The target was ThiS from Clostridia, a small sulfur carrier protein of thiamine biosynthesis. The binding site covered a face of its β-strands, the neighbouring loops and its glycine-rich C-terminal tail.

Target sequence: MVQINGEQVEASKVVGKTLLAYVTEAGYDPVGIVIEKNMEIIHREDFDKVNIADEDVIEILHFVGGGQF

Starting design, a helical minibinder of 81 residues: MFRVYFSILKEVFERLARKYGLSHLINSGRVARRLRILAYLVDTKGLEEVLGDIVYVMAEFGSREFAREVAREFARRVNAL

Backbone model:
Amino acid sequence: MVQINGEQVEASKVVGKTLLAYVTEAGYDPVGIVIEKNMEIIHREDFDKVNIADEDVIEILHFVGGGQF
Amino acid sequence: MFRVYFSILKEVFERLARKYGLSHLINSGRVARRLRILAYLVDTKGLEEVLGDIVYVMAEFGSREFAREVAREFARRVNAL
């Protein structure tokens, strides 16, 4: 199993995809997200070089920016 | 500055989680991952750019009041560095 944003994902559906392929297919804009994989921040220029593996724990955050709260 | 921001954010989160009855979240892996990403964003984008995102993320775990207090206290700690 792979975990993405706290949800268990069937490994056969995602393993082998690059992070770029996965997030694009999932509908994310790659320039507006940050990905952490297995406690490591993956930089945008590396999304197409890092593949999802079985047992990966992935967190994807879409950030908006702008400091009003 | 990543490690400093993460340490401050984690400490602020933990203290306020206890205050708001959210102590069960203190060792949550999902929370830890969100805090690391937020600390990374503060380090790379600056505190003011990320404050709204901190509130948004914290509101996923607690009330809006909890989330605003986390952001406010974090900003106070960072501005005092």
């Amino acid at each position: 199993m792979v975990q993405i944003n706290g949800e268990q994902v069937e490994a056969s559906k995602v393993v082998g995809k690059t992070l770029l392929a996965y997030v694009t297919e999932a509908g994310y804009d790659p320039v507006g997200i940050v990905i952490e994989k297995n406690m490591e921040i993956i930089h945008r220029e590396d999304f197409d070089k890092v593949n999802i593996a079985d047992e990966d724990v992935i967190e994807i955050l879409h950030f908006v920016g702008g400091g009003q709260f | 500055m990543f490690r400093v921001y993460f340490s401050i954010l984690k400490e602020v989160f933990e203290r306020l989680a206890r205050k708001y009855g959210l102590s069960h979240l203190i060792n949550s892996g999902r929370v830890a991952r969100r805090l690391r990403i937020l600390a990374y964003l503060v380090d790379t984008k600056g505190l003011e750019e990320v404050l709204g995102d901190i509130v948004y993320v914290m509101a996923e775990f607690g009330s809006r009041e909890f989330a605003r207090e986390v952001a406010r206290e974090f900003a106070r700690r960072v501005n005092a560095l």

All structures and effects on binding were computed, not measured. In the starting complex, binder helix 2 lay across the target's acidic Glu36 and Glu59 and hydrophobic Val34, Leu61 and Phe63, while helix 3 followed the tail. Each candidate was made from the current lead, initially the starting design, and compared with it. Only changes that yielded a new lead were carried forward.

## Candidate 1: E49H and V57P

In binder helix 3, Glu49 touched target Gly65 and hydrogen-bonded to Gly66, while Val57 rested against target Leu61. The predicted interaction suffered greatly with the two changes. His49 kept only the backbone-to-backbone bond to Gly66, and Pro57 still met Leu61. Proline probably strained the helix, although the changes were not separated.

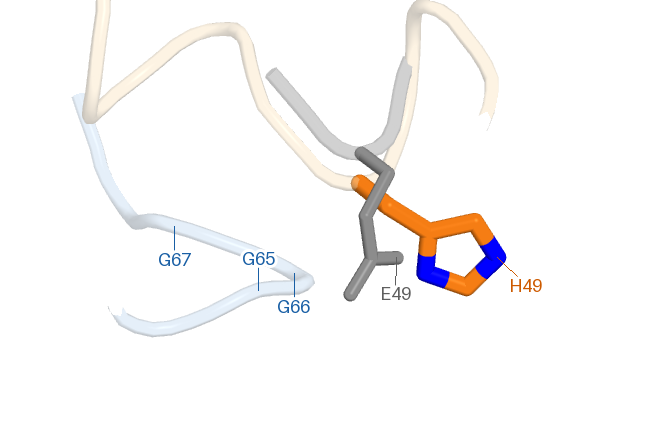
E49H, with the old side chain in gray, the new one in orange and target Gly65, Gly66 and Gly67 in blue. The close-ups each come from a single predicted structure, whose polar contacts are dashed; the discussion ignores those that don't recur across predictions.

## Candidate 2: L41I and R68K

Binder Leu41, in helix 2, contacted target Val34 and Phe63, and Arg68, in helix 4, grazed target Phe69. Relative to the current lead, the pair made a poorer predicted binder. Both new residues kept the same partners, so the contacts did not explain the decline.

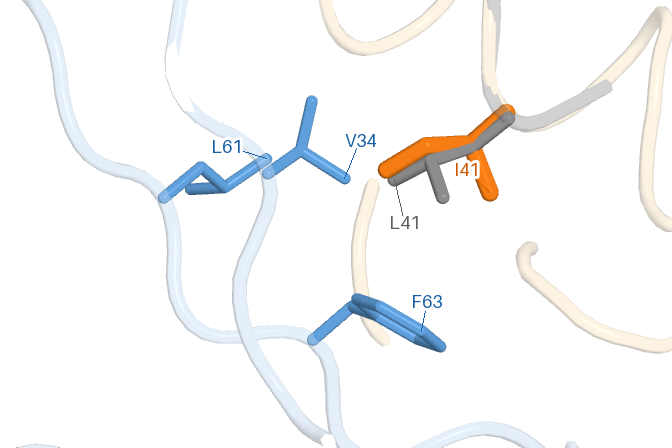
L41I beside target Val34, Leu61 and Phe63.

## Candidate 3: Y40M

Tyr40, in binder helix 2, lay against target Val34, Ile41 and His43. Modelled binding after Y40M was far worse than that of the current lead. The binder could not be placed reliably, leaving its new contacts unknown. A flexible methionine may have been a poor substitute for the broad, rigid ring.

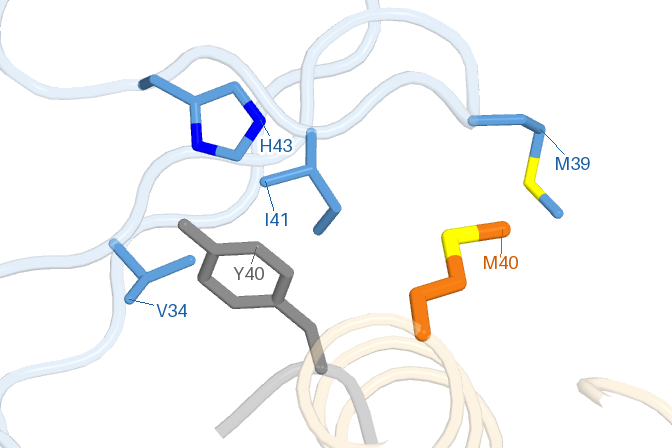
Y40M with target Val34, Met39, Ile41 and His43.

## Candidate 4: D53L

Asp53, in binder helix 3, touched target Phe63 and Val64 and hydrogen-bonded to the backbone of Val64 and Gly65. The computed interaction suffered heavily with D53L. Leu53 touched only Phe63, and binder Glu49 lost its backbone-to-backbone bond to target Gly66. Aspartate probably held the flexible tail in place through hydrogen bonds that a hydrocarbon side chain cannot form.

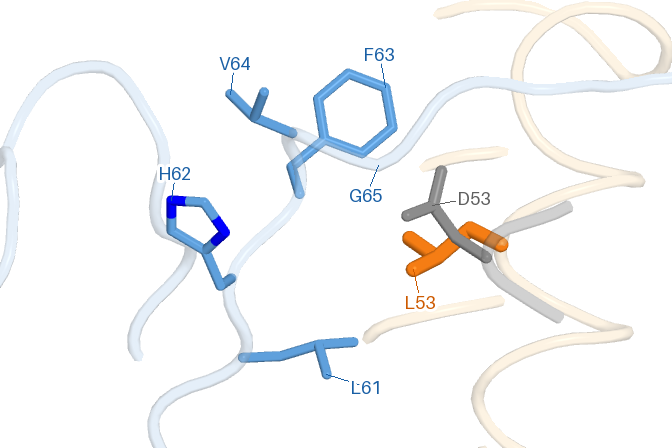
D53L along target Leu61 to Gly65.

## Candidate 5: E48G and D53I

In helix 3, binder Glu48 shared a backbone hydrogen bond with target Gly67, and Asp53 bonded to target Val64 and Gly65. Together the changes gave a binder predicted to be poorer than the current lead. Gly48 had no lasting contact, and Ile53 met only target Phe63. Binder Arg34 and Glu49 also lost bonds to the backbone of target Ile60 and Gly66, respectively. A nonpolar residue at position 53 again seemed to loosen the tail, though the part played by glycine was unresolved.

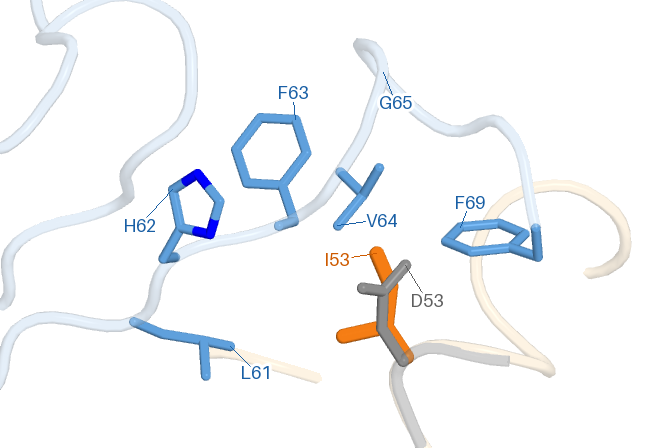
D53I with target Leu61 to Gly65 and Phe69.

## Candidate 6: V57A

Binder Val57 made a hydrophobic contact from helix 3 to target Leu61. Predicted binding after V57A was worse than that of the current lead. Ala57 scarcely reached Leu61. Binder Leu38 and Tyr56 gained contacts with target Leu61 and His62, respectively, but these apparently did not make up for the smaller side chain.

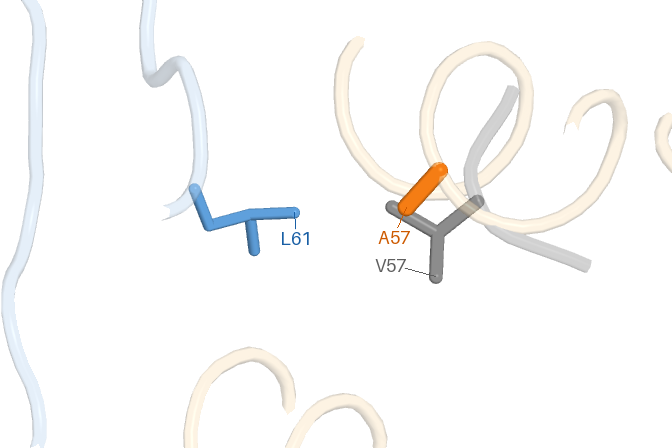
V57A next to target Leu61.

## Candidate 7: Y56R

Tyr56, in binder helix 3, had no consistent contact with the target. The modelled interaction benefited from Y56R, and this variant became the current lead. Arg56 hydrogen-bonded to the backbone of target His62, and binder Leu38 came against target Leu61. Arginine's reach and hydrogen-bond donors probably let an idle position engage an available backbone carbonyl.

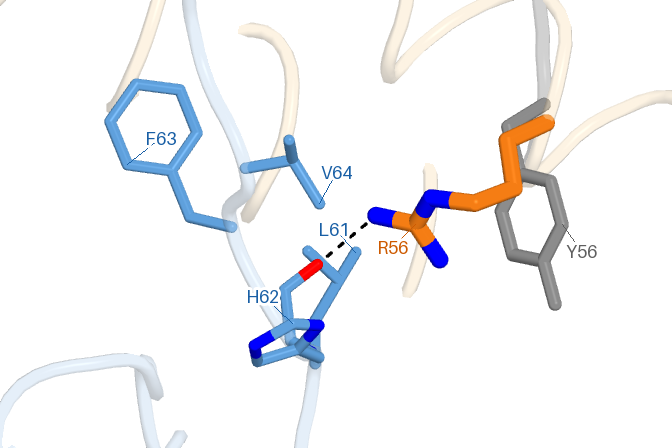
Y56R with target Leu61, His62, Phe63 and Val64.

## Candidate 8: E49D

Binder Glu49, in helix 3, bonded to the backbone of target Gly66 through both its main chain and its side chain. E49D gave a binder predicted to be roughly equivalent to the current lead and was not kept. Asp49 retained only the main-chain bond, suggesting that the side-chain bond added little.

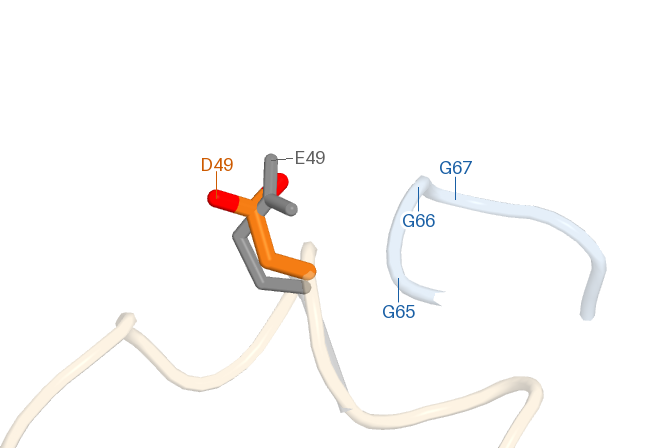
E49D near target Gly65, Gly66 and Gly67.

## Candidate 9: R33I and E49D

Binder Arg33, in helix 2, formed a salt bridge with target Glu59, hydrogen-bonded to Gln3 and touched the target's Glu36 and Val57. Binder Glu49 bonded to target Gly66. Computed binding after both changes was far worse than that of the current lead, and no dependable arrangement of the complex emerged. Because E49D alone had been about neutral, the likely cause was the loss of arginine's charge and reach at this polar patch.

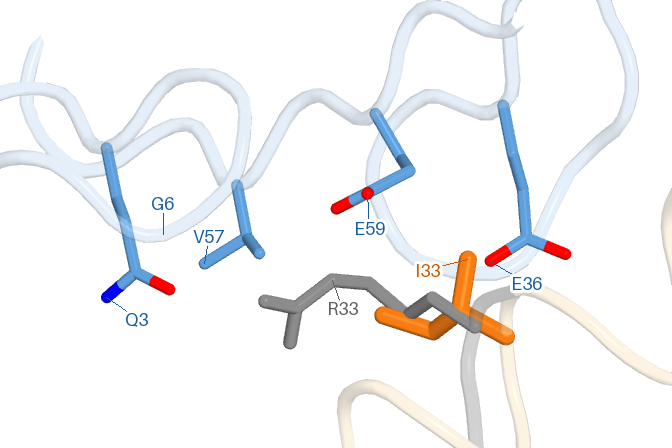
R33I with target Gln3, Glu36, Val57 and Glu59.

## Candidate 10: R34H and E49R

Binder Arg34, in helix 2, formed a salt bridge with target Glu59, bonded to the backbone of Ile60 and lay against Leu61. Binder Glu49 bonded to target Gly66. The predicted interaction suffered severely in this variant. His34 merely touched Glu59, and Arg49 kept only the main-chain bond. Binder Leu38 left Leu61, while Tyr40 gained a hydrogen bond to target His43. The shorter, mostly neutral histidine probably could not replace arginine, although E49R may have contributed.

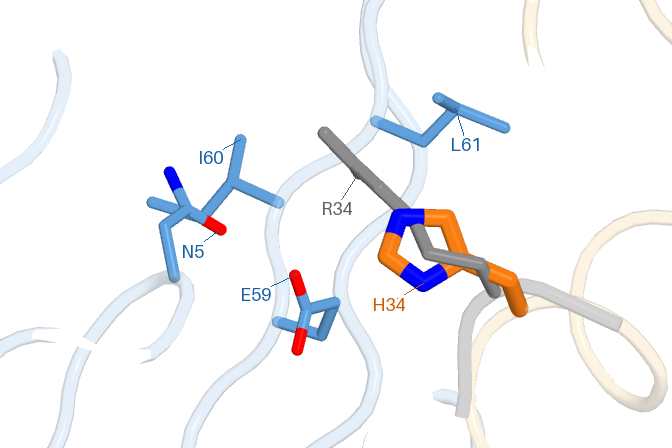
R34H with target Asn5, Glu59, Ile60 and Leu61.

## Candidate 11: F2M

Phe2, in binder helix 1, made no sustained contact with the target. F2M made the design a better predicted binder, and it became the current lead. Met2 did not engage the target either, so the contacts offered no explanation.

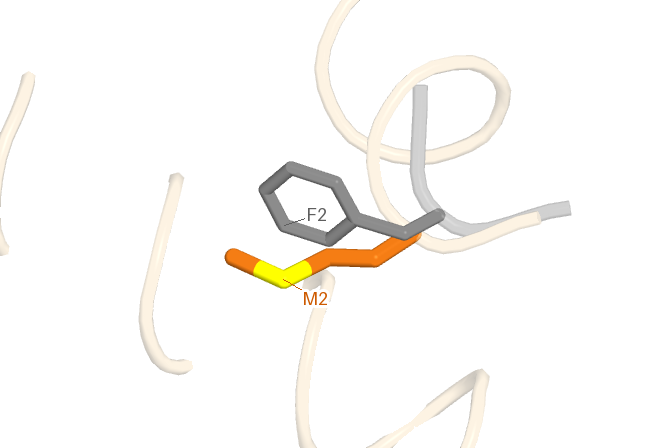
F2M, with no target residue close enough to be drawn.

## Candidate 12: R34H and E48S

Binder Arg34 engaged target Glu59, Ile60 and Leu61, whereas Glu48 now only brushed target Gly67. Modelled binding after these changes was worse than that of the current lead. His34 touched Glu59 without a salt bridge, and Ser48 skimmed target Gly66 and Gly67. Binder Leu38 lost contact with Leu61, as did Glu49 with target Gly65. Both candidates carrying R34H thus pointed to a need for arginine, though neither isolated that change.

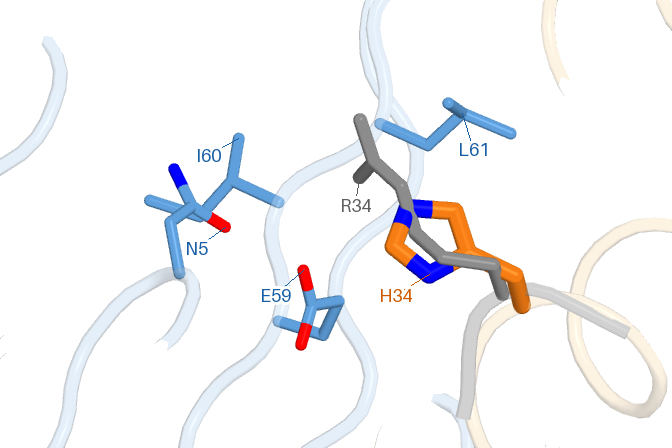
R34H among target Asn5, Glu59, Ile60 and Leu61.

## Candidate 13: S7E and R30H

Binder Ser7, in helix 1, had no regular target partner. Arg30, in helix 2, contacted target Asn5, bonded to its backbone and formed a salt bridge with Glu59. The computed interaction benefited, and both changes entered the current lead. His30 sat against target Asn5 and Gly6 and hydrogen-bonded to Glu59. Glu7 found no partner, and binder Tyr40 lost contact with target His43. The compact ring may have suited this loop while binder Arg33 and Arg34 still balanced the charge of Glu59, but neither change could be credited alone.

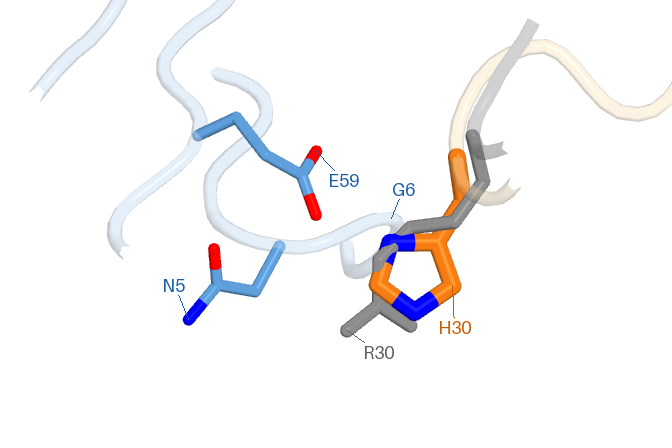
R30H beside target Asn5, Gly6 and Glu59.

## Candidate 14: R36L and K45F

In helix 2, binder Arg36 formed a salt bridge with target Glu36 and touched Met39, while Lys45 leaned on target Phe63. The pair made a much poorer predicted binder than the current lead. Leu36 and Phe45 kept the nonpolar contacts, but the salt bridge disappeared. Binder Arg33 paired with Glu36 instead, giving up its hydrogen bond to target Gln3 and its salt bridge with Glu59. The loss of positive charge may have drawn Arg33 out of place, although a separate cost of K45F remained possible.

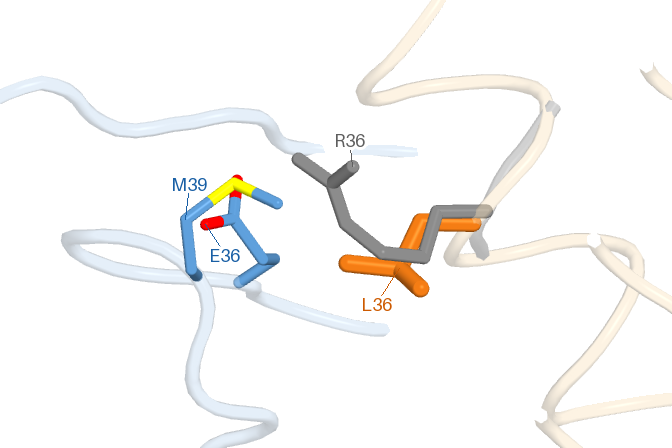
R36L with target Glu36 and Met39.

## Candidate 15: E49S

Binder Glu49 touched target Gly65 and bonded to Gly66 from helix 3. Predicted binding after E49S was about on par with that of the current lead, which was retained. Ser49 preserved just the main-chain bond to Gly66. As with aspartate, this suggested that backbone placement mattered more here than the glutamate side chain.

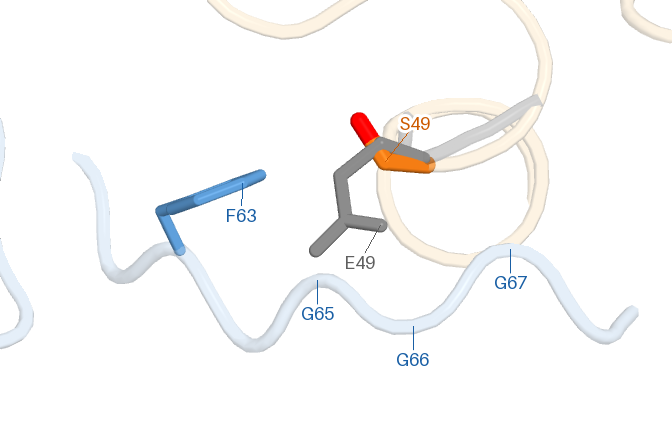
E49S with target Phe63 and Gly65 to Gly67.

## Candidate 16: V57F

Binder Val57, in helix 3, abutted target Leu61. The modelled interaction suffered sharply with V57F. Phe57 still met Leu61, but binder Arg34 lost its own contact with that residue, and binder Val50 gained one with target Phe63. The large ring probably crowded the site. Together with the alanine result, this suggested a space close to valine in size.

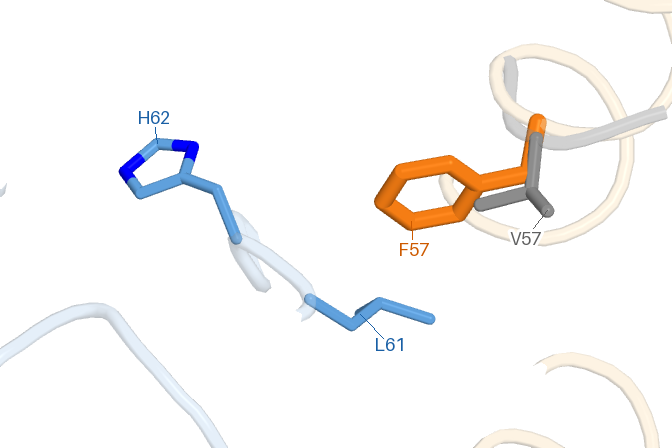
V57F next to target Leu61 and His62.

## Candidate 17: Y40Q

Binder Tyr40, in helix 2, still covered target Val34 and Ile41. Y40Q made a far poorer predicted binder than the current lead. Gln40 made only glancing contact with Ile41. As with methionine, a flexible chain apparently could not replace the aromatic surface over this hydrophobic patch.

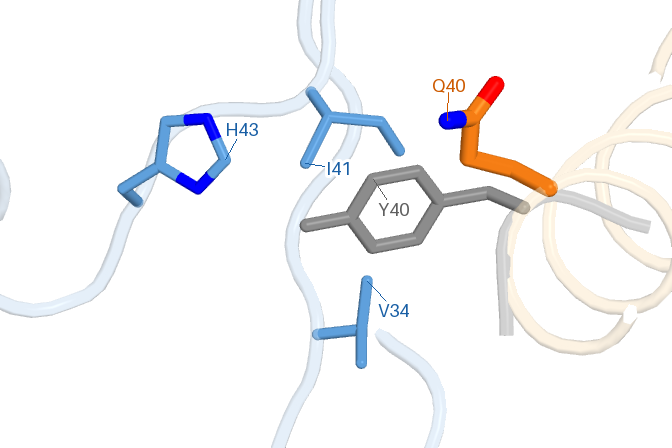
Y40Q with target Val34, Ile41 and His43.

## Candidate 18: R33F

From helix 2, binder Arg33 bonded to target Gln3, touched target Val57 and formed a salt bridge with Glu59. Computed binding after R33F was far worse than that of the current lead. The complex was too uncertain for contacts to be assigned. Like isoleucine, phenylalanine offered neither charge nor side-chain hydrogen bonds, which this position probably required.

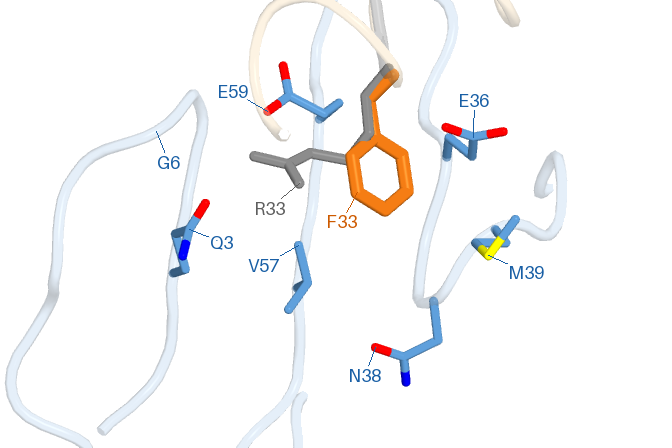
R33F with target Gln3, Glu36, Val57 and Glu59.

## Final design

Candidate 13 was the best design overall. It carried F2M, S7E, R30H and Y56R, had a confidently modelled interface and was predicted to bind far better than the starting design.

Final sequence: MMRVYFEILKEVFERLARKYGLSHLINSGHVARRLRILAYLVDTKGLEEVLGDIVRVMAEFGSREFAREVAREFARRVNAL

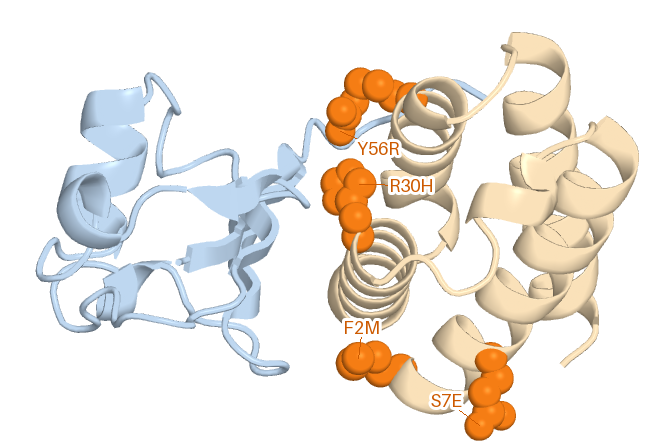
The final complex, with the target in pale blue, the binder in pale orange and side chains that differ from the start as orange spheres.

## What the predictions favored

At the target's acidic patch, the predictions favored arginines at binder positions 33 and 34, facing Glu59, and at position 36, facing Glu36. The evidence was most direct for position 33, since the others were changed only in pairs. Histidine suited position 30, at least alongside Glu7, and Met2 was favored for reasons the contacts did not reveal.

Over the hydrophobic surface, they favored an aromatic binder Tyr40 against target Val34 and Ile41, and a medium-sized binder Val57 against target Leu61. Binder Ile37, Leu38 and Leu41 completed this face, while Leu51, Val55, Ala71 and Arg72 surrounded target Phe69, though none of these was changed alone.

Toward the tail, they favored polar side chains that bonded to the target's backbone: binder Asp53 to Val64 and Gly65, and binder Arg56 to His62. Position 49 held target Gly66 through its main chain and tolerated aspartate or serine. The predictions argued against nonpolar replacements for binder Arg33 or Asp53, loss of the ring at position 40, and a smaller, much larger or probably helix-breaking residue at position 57.